Client: The target is a glyoxalase/bleomycin resistance protein/dioxygenase from Rhodobacterales: MRSETRFRDGHLRGTASMKITTAGLILFTPQYQACVTFYRDCLRLRLLHRINRPGETLSTFDLGGAYLMIEPEDDPAAALARLPLKLRFNVPDVQASSEKLRQRGVEVRLRHHSWGSTAEFSDPAGTRCALRSDEGFGV

The starting binder is a nanobody, numbered sequentially: QVQLQESGGGLVQAGGSLRLSCAASGNIYSFYVMGWYRQAPGKEREFVAAINYEGGTKYADSVKGRFTISRDNAKNTVYLQMNSLKPEDTAVYYCASFSRPYWGQGTQVTVSS

Computed backbone of the complex, before any changes:
């Protein structure tokens, strides 16, 4: 019966895999409007939500099970980064997931916003990564 | 845990020099791009200079030719050599990691006329 092989696989799943409810990419770019126009008009991606207020400008597109968020980038240091991208993982509990990452040796910075929490970290290649609370996320 | 410790600030006469240091501790993934920012009273924090692990640099126009950023990867330390200082350079100078925005507590630089 294949169930006993699945039992061993179930043990592997029981070793604390992180629950991710959705995920996406954040593209930080000095060409904000041009990129938004490209994904909206050339790829014709569905816009999930857009924010345009002092200190917070972004557009988020549906990638069919993931999202692409576009944000302006004005910091000249960005030209020195390896990638203009950040991986983002939506989780039910940012603080709990962050504590598990810290226990596994990941340096994590928690940030609290009016809409929820984020936790920022880097992978071994230097890729920017973040967790965010899933509450209130578009769609 | 990532910690950034700045040093080298102080009072200096216009035309003088100071050298700021920023010692970073923690995992190396946070330090690919390191930089200096400054904030004068009543102004927003502004970019001064940045350097990546391979030695690529960027400078604000206001400091080009006067300030030099460098790093010692073996010591995980970033330096800002500030020459030909002007009263307009008076500010709190912050060291920061770009990839994950860890900030030091800042060091005061005061340039007297």
């Amino acid at each position: 019966m294949r169930s006993e092989t699945r039992f061993r696989d179930g043990h592997l799943r029981g070793t604390a895999s992180m629950k991710i409810t959705t995920a996406g990419l954040i593209l930080f770019t000095p060409q904000y409007q041009a990129c938004v126009t490209f994904y909206r008009d050339c790829l014709r991606l569905r816009l999930l939500h857009r924010i345009n207020r002092p200190g917070e400008t972004l557009s988020t597109f549906d990638l069919g099970g993931a999202y692409l968020m576009i944000e302006p980038e004005d910091d000249p240091a960005a030209a020195l980064a390896r990638l203009p991208l950040k991986l983002r993982f939506n989780v039910p509990d940012v603080q709990a997931s962050s504590e598990k990452l810290r226990q596994r040796g990941v340096e994590v910075r928690l940030r609290h916003h009016s809409w929820g929490s984020t936790a920022e970290f880097s992978d071994p290649a230097g890729t920017r990564c973040a967790l965010r609370s899933d509450e209130g996320f578009g769609v | 845990q990532v910690q950034l410790q700045e040093s080298g600030g102080g009072l200096v006469q216009a035309g003088g020099s100071l050298r700021l240091s920023c010692a970073a501790s923690g995992n190396i993934y946070s330090f690919y791009v390191m930089g200096w920012y400054r904030q004068a009273p009543g102004k927003e924090r502004e970019f001064v200079a940045a350097i990546n692990y391979e030695g690529g640099t960027k400078y604000a126009d206001s400091v080009k030719g006067r300030f030099t950023i460098s790093r010692d990867n073996a010591k995980n330390t970033v330096y800002l050599q500030m020459n030909s200082l002007k009263p307009e350079d008076t500010a709190v100078y912050y060291c920061a990691s770009f990839s994950r925005p860890y900030w030091g507590q800042g060091t005061q630089v005061t340039v007297s006329s």

Consultant: All structures and binding effects here are computed predictions, not measurements.

Client: The first round changes the binder's tyrosine 32 to glutamate and asparagine 52 to glutamate. What happens?

Consultant: Tyr32 rests against target Ala81 and Arg82, and Asn52 against target Leu80. The pair is predicted to be neutral, so the starting design stays. Glu32 forms a salt bridge with Arg82 and hydrogen-bonds to its backbone, while Glu52 still meets Leu80. Losing the Ala81 contact may offset the gain.

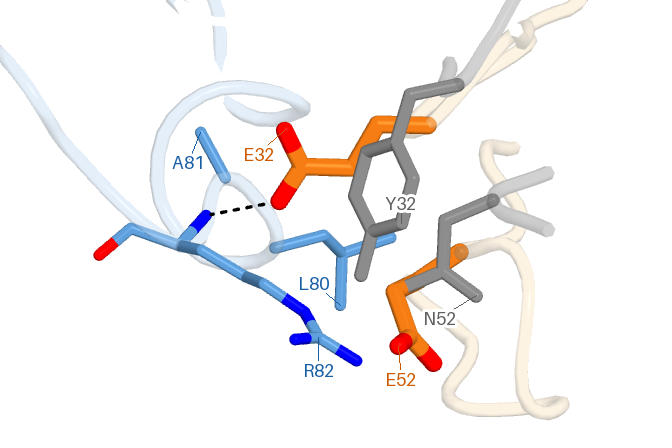
Tyrosine 32 and asparagine 52 to glutamate beside target Leu80, Ala81 and Arg82, with old side chains gray, new ones orange and target residues blue. The close-ups each come from a single predicted structure, whose polar contacts are dashed; the discussion ignores those that don't recur across predictions.

Client: What about tyrosine 29 to leucine, valine 33 to phenylalanine and lysine 58 to tyrosine?

Consultant: Tyr29 touches target Asp123 and Pro124, Val33 target Leu80 and Ala81, and Lys58 that same Leu80. These swaps are expected to hurt and are dropped. No reliable binding arrangement emerges. Phenylalanine may crowd the target's short helix, residues 76 to 80, but no swap is isolated.

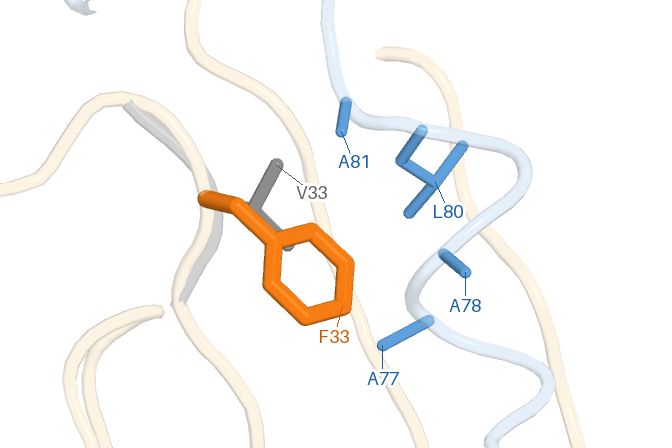
Valine 33 to phenylalanine, overlaid on the earlier design's pose, near target Ala77, Leu80 and Ala81.

Client: And tyrosine 32 to lysine alone?

Consultant: Replacing the ring beside target Ala81 and Arg82 is predicted to be neutral, so tyrosine stays. Lys32 only grazes target Ala125 and Gly126, suggesting that the ring's packing is dispensable.

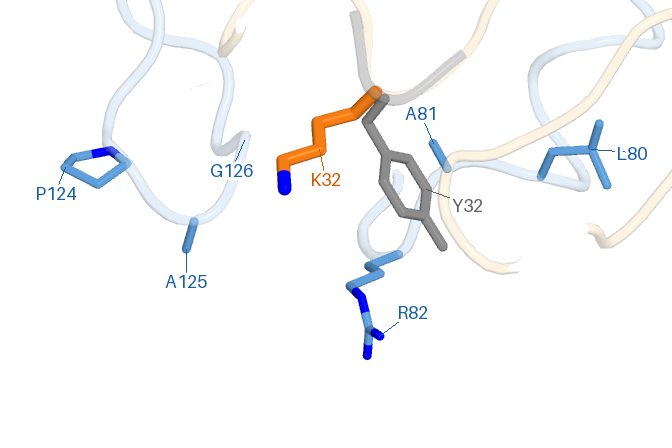
Tyrosine 32 to lysine near target Ala81, Arg82, Ala125 and Gly126.

Client: How about tyrosine 29 to glutamate, lysine 58 to leucine and phenylalanine 98 to tyrosine?

Consultant: Tyr29 meets target Asp123 and Pro124, Lys58 target Leu80, and Phe98 target Asp75, Ala77, Ala78, Ala81 and Arg128. This round is expected to help and becomes the best design so far. Tyr98 keeps those contacts and adds a hydrogen bond to target Glu73. Leu58 covers target Pro76 as well as Leu80, while Glu29 retains only Pro124. The new hydroxyl and broader hydrophobic contact could both contribute.

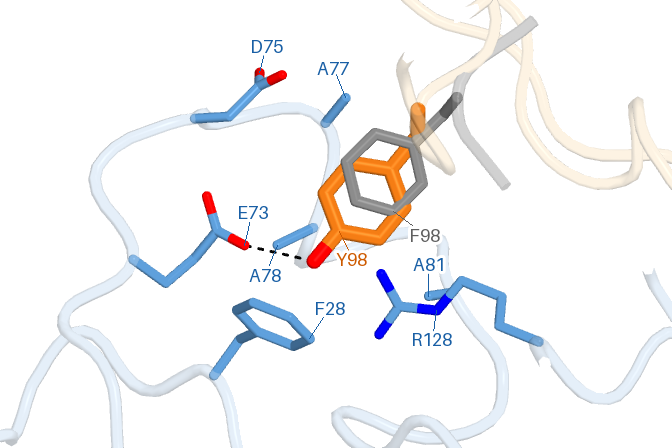
Phenylalanine 98 to tyrosine near target Glu73, Asp75, Ala78 and Arg128.

Client: From there, valine 33 to threonine, alanine 50 to methionine and tyrosine 98 to phenylalanine?

Consultant: All three touch target Ala77, and Tyr98 also bonds to target Glu73. The combination is predicted to be strongly deleterious and is discarded. The complex cannot be modelled confidently. Phenylalanine was tolerated at the start, so polarity at 33 or bulk at 50 seems the likelier cause.

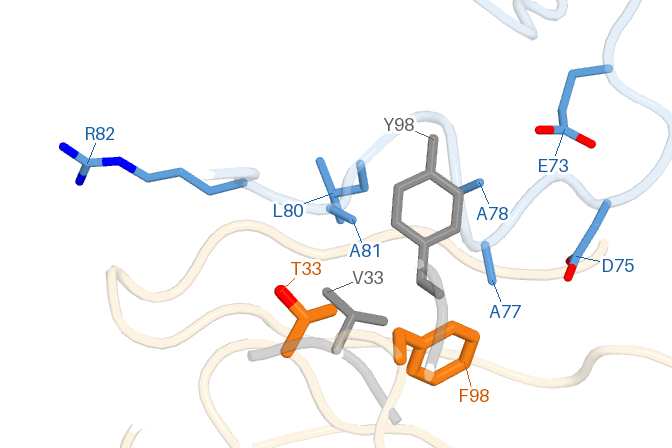
Tyrosine 98 to phenylalanine and valine 33 to threonine near target Glu73, Ala77 and Leu80.

Client: What do glutamate 29 to threonine and tyrosine 98 to asparagine do?

Consultant: Glu29 touches target Pro124, while Tyr98 spans the target's helix and Glu73. The swaps are expected to hurt, and neither is kept. Thr29 preserves its contact, but Asn98 merely brushes target Asp75 and Arg109. Binder Val2 and Ser99 also lose contacts. Asparagine is probably too small to replace the ring.

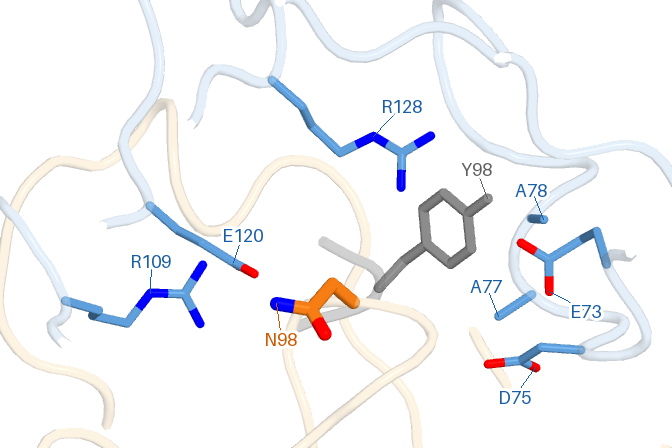
Tyrosine 98 to asparagine near target Glu73, Asp75 and Arg109.

Client: And valine 33 to asparagine by itself?

Consultant: Val33 nestles against target Ala77, Leu80 and Ala81. This is expected to hurt badly, so valine stays. The binder has no dependable placement, probably because a polar amide is poorly satisfied among those nonpolar side chains.

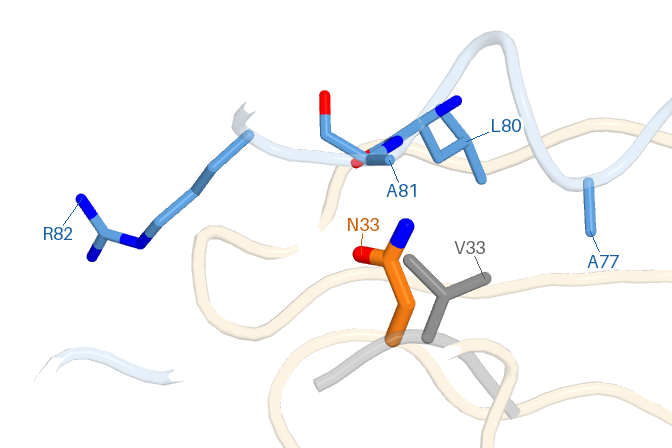
Valine 33 to asparagine near target Ala77, Leu80 and Ala81.

Client: What about serine 30 to histidine, alanine 50 to phenylalanine and tyrosine 102 to serine?

Consultant: Ser30 skims target Ser122, Ala50 meets target Ala77, and Tyr102 lies against target Arg109. The round is predicted to be deleterious and is set aside. No trustworthy structure shows why, though crowding at Ala77 and lost packing at Arg109 are both plausible.

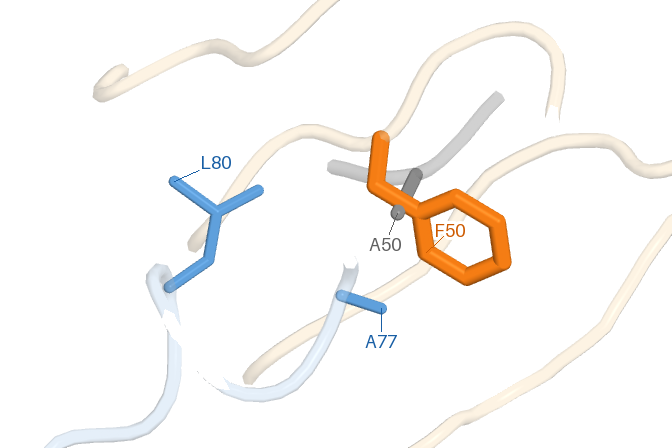
Alanine 50 to phenylalanine near target Ala77 and Leu80.

Client: Then glycine 26 to glutamate, threonine 57 to phenylalanine and tyrosine 98 to isoleucine?

Consultant: Gly26 has no steady partner, Thr57 grazes target Leu80, and Tyr98 covers the target's helix and Glu73. Together they are expected to hurt, so none carries forward. Ile98 keeps only target Ala77, Phe57 gains nothing, and Glu26 sits against target Glu107. Lost packing and repulsion between like charges may both matter.

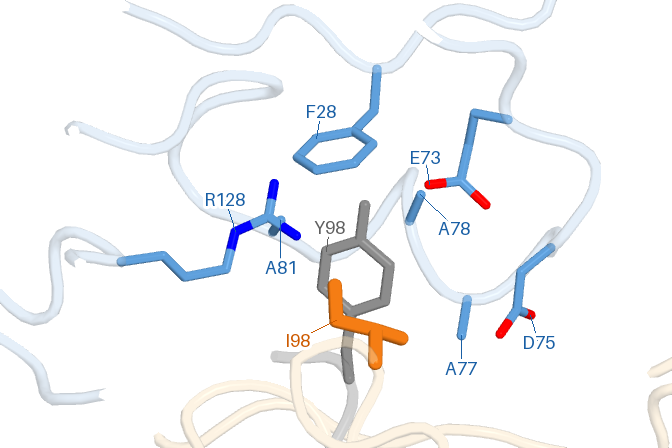
Tyrosine 98 to isoleucine near target Glu73, Asp75 and Ala77.

Client: How does arginine 100 to serine fare?

Consultant: Arg100 makes only glancing contact with target Glu120. The swap is predicted to be beneficial and joins the best design so far. Backbone hydrogen bonds appear between Ser100 and target Arg109, and between binder Asn27 and target Glu107. Removing a long, positive side chain may let the loop settle against this arginine-bearing strand.

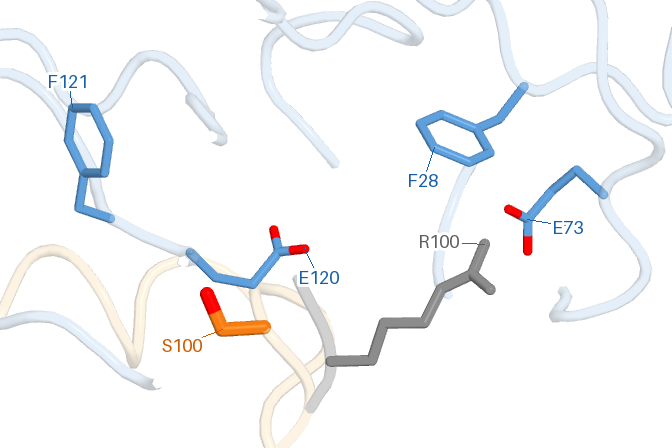
Arginine 100 to serine near target Phe28, Glu73 and Glu120.

Client: What of valine 33 to leucine with tyrosine 98 to lysine?

Consultant: Both existing residues touch target Ala77 and Ala81, with Tyr98 also bonding to Glu73. The pair is expected to hurt greatly and is rejected. No convincing complex results. Leucine may be too large, and lysine lacks the ring's flat surface, but their effects cannot be separated.

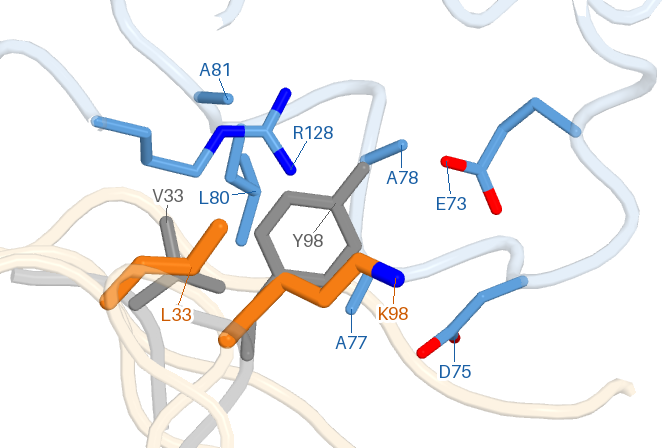
Tyrosine 98 to lysine and valine 33 to leucine near target Glu73, Ala77 and Ala81.

Client: And proline 101 to glycine?

Consultant: Pro101 makes a backbone hydrogen bond to target Arg109. The predicted effect is neutral, and proline stays. Gly101 preserves that bond, which presumably needs no particular side chain. Binder Asn27 gains a hydrogen bond to target Glu107, while binder Ser99 loses its packing against target Arg128.

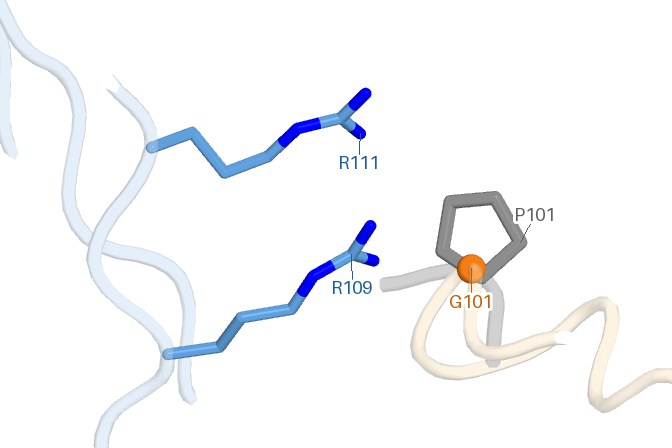
Proline 101 to glycine near target Arg109 and Arg111.

Client: What about serine 99 to glycine with proline 101 to tyrosine?

Consultant: Ser99 leans on target Arg128, and Pro101 bonds to target Arg109. These swaps are expected to help, and both enter the best design so far. Tyr101 keeps the backbone bond, hydrogen-bonds to target Lys86, and lies against target Arg111 and Glu120. Binder positions 98 and 99 lose their packing against Arg128, and binder Ser100 loses its bond to Arg109. Tyrosine's reach probably outweighs these losses, though glycine's flexibility may contribute.

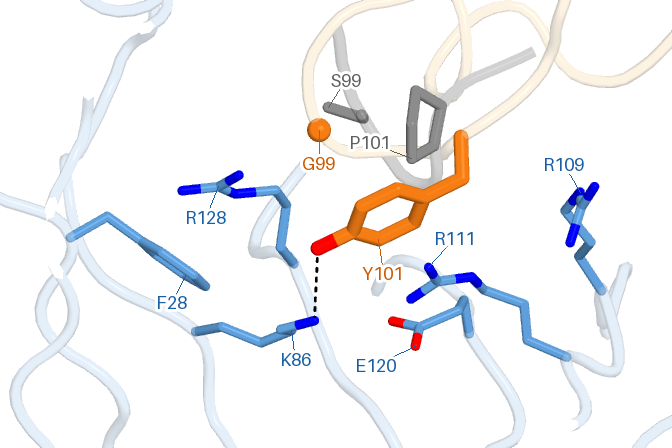
Proline 101 to tyrosine and serine 99 to glycine near target Lys86, Arg111, Glu120 and Arg128.

Client: Next, isoleucine 51 to valine and tyrosine 102 to proline?

Consultant: Ile51 brushes target Leu80, and Tyr102 rests on target Arg109. The pair is predicted to be deleterious and is dropped. Both contacts survive, but binder Tyr101 loses its bond to target Lys86 and its packing against Glu120, and binder Asn27 loosens from target Glu107. Proline may distort the loop, at a cost that a salt bridge between binder Glu54 and target Arg82 apparently cannot repay.

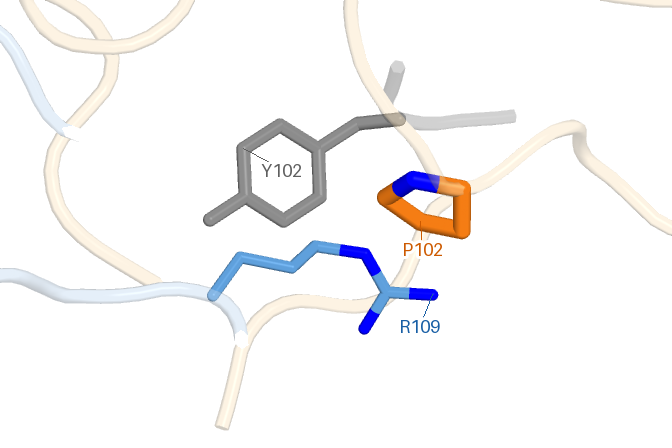
Tyrosine 102 to proline beside target Arg109.

Client: And tyrosine 102 to glutamine alone?

Consultant: Replacing the ring against target Arg109 is expected to hurt, so tyrosine remains. Gln102 finds no steady partner. The Glu54 salt bridge appears again, but binder Tyr101 loses its bond to target Lys86, and binder Asn27 lets go of target Glu107. The ring seems to steady neighbouring contacts.

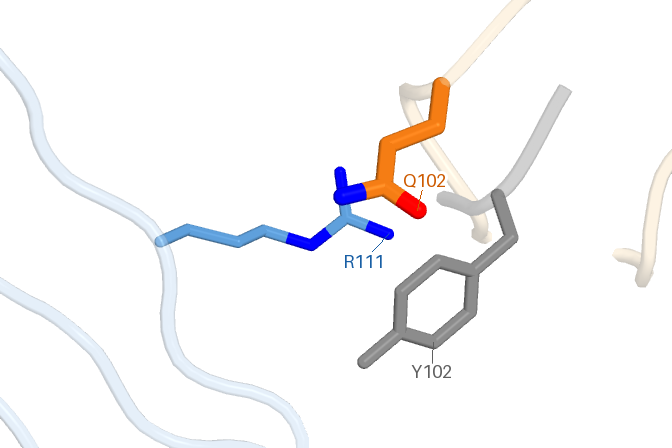
Tyrosine 102 to glutamine near target Arg111, with the old binder overlaid on the new pose.

Client: What about tyrosine 32 to alanine, tyrosine 98 to valine and tyrosine 102 to tryptophan?

Consultant: Tyr32 touches target Ala81 and Arg82, Tyr98 the target's helix and Glu73, and Tyr102 target Arg109. This round is predicted to be strongly deleterious and is not kept. The binder's placement becomes uncertain. Losing the ring at 98 would fit earlier rounds as a cause, but any of the swaps could contribute.

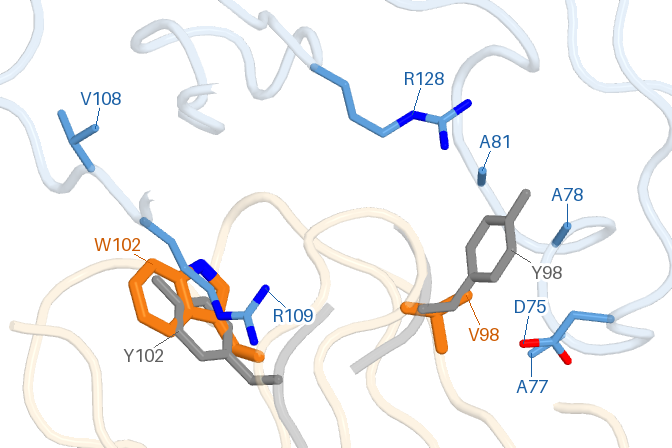
Tyrosine 98 to valine and tyrosine 102 to tryptophan near target Asp75, Ala77 and Arg109.

Client: Which design is best overall?

Consultant: The one carrying Glu29, Leu58, Tyr98, Gly99, Ser100 and Tyr101: QVQLQESGGGLVQAGGSLRLSCAASGNIESFYVMGWYRQAPGKEREFVAAINYEGGTLYADSVKGRFTISRDNAKNTVYLQMNSLKPEDTAVYYCASYGSYYWGQGTQVTVSS

It is predicted to be far better than the start, with moderate confidence in its modelled interface.

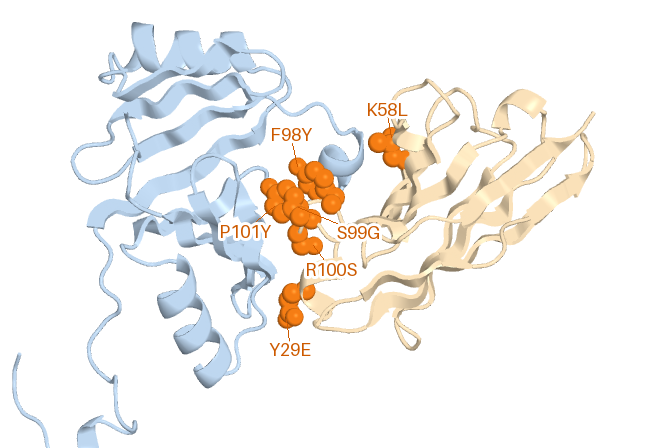
The whole final complex, with the target pale blue, the binder pale orange and side chains that differ from the start as orange spheres.

Client: So what does this target want from a binder?

Consultant: Around the target's helix, the predictions favor compact hydrophobic side chains: binder Val33, Ala50 and Leu58, alongside the unchanged Phe47. Binder Tyr37 and Tyr98 combine packing with hydrogen bonds to target Asp75 and Glu73, respectively.

Along the target's strands, they favor small residues at binder positions 99 and 100, followed by Tyr101 reaching target Lys86 and Tyr102 against target Arg109. Binder position 32 tolerates either charge.

The clearest things to avoid are a polar amide at 33 and losing the ring at 102. Rounds with several swaps also argue, less directly, against extra bulk at 33 or 50 and nonaromatic residues at 98.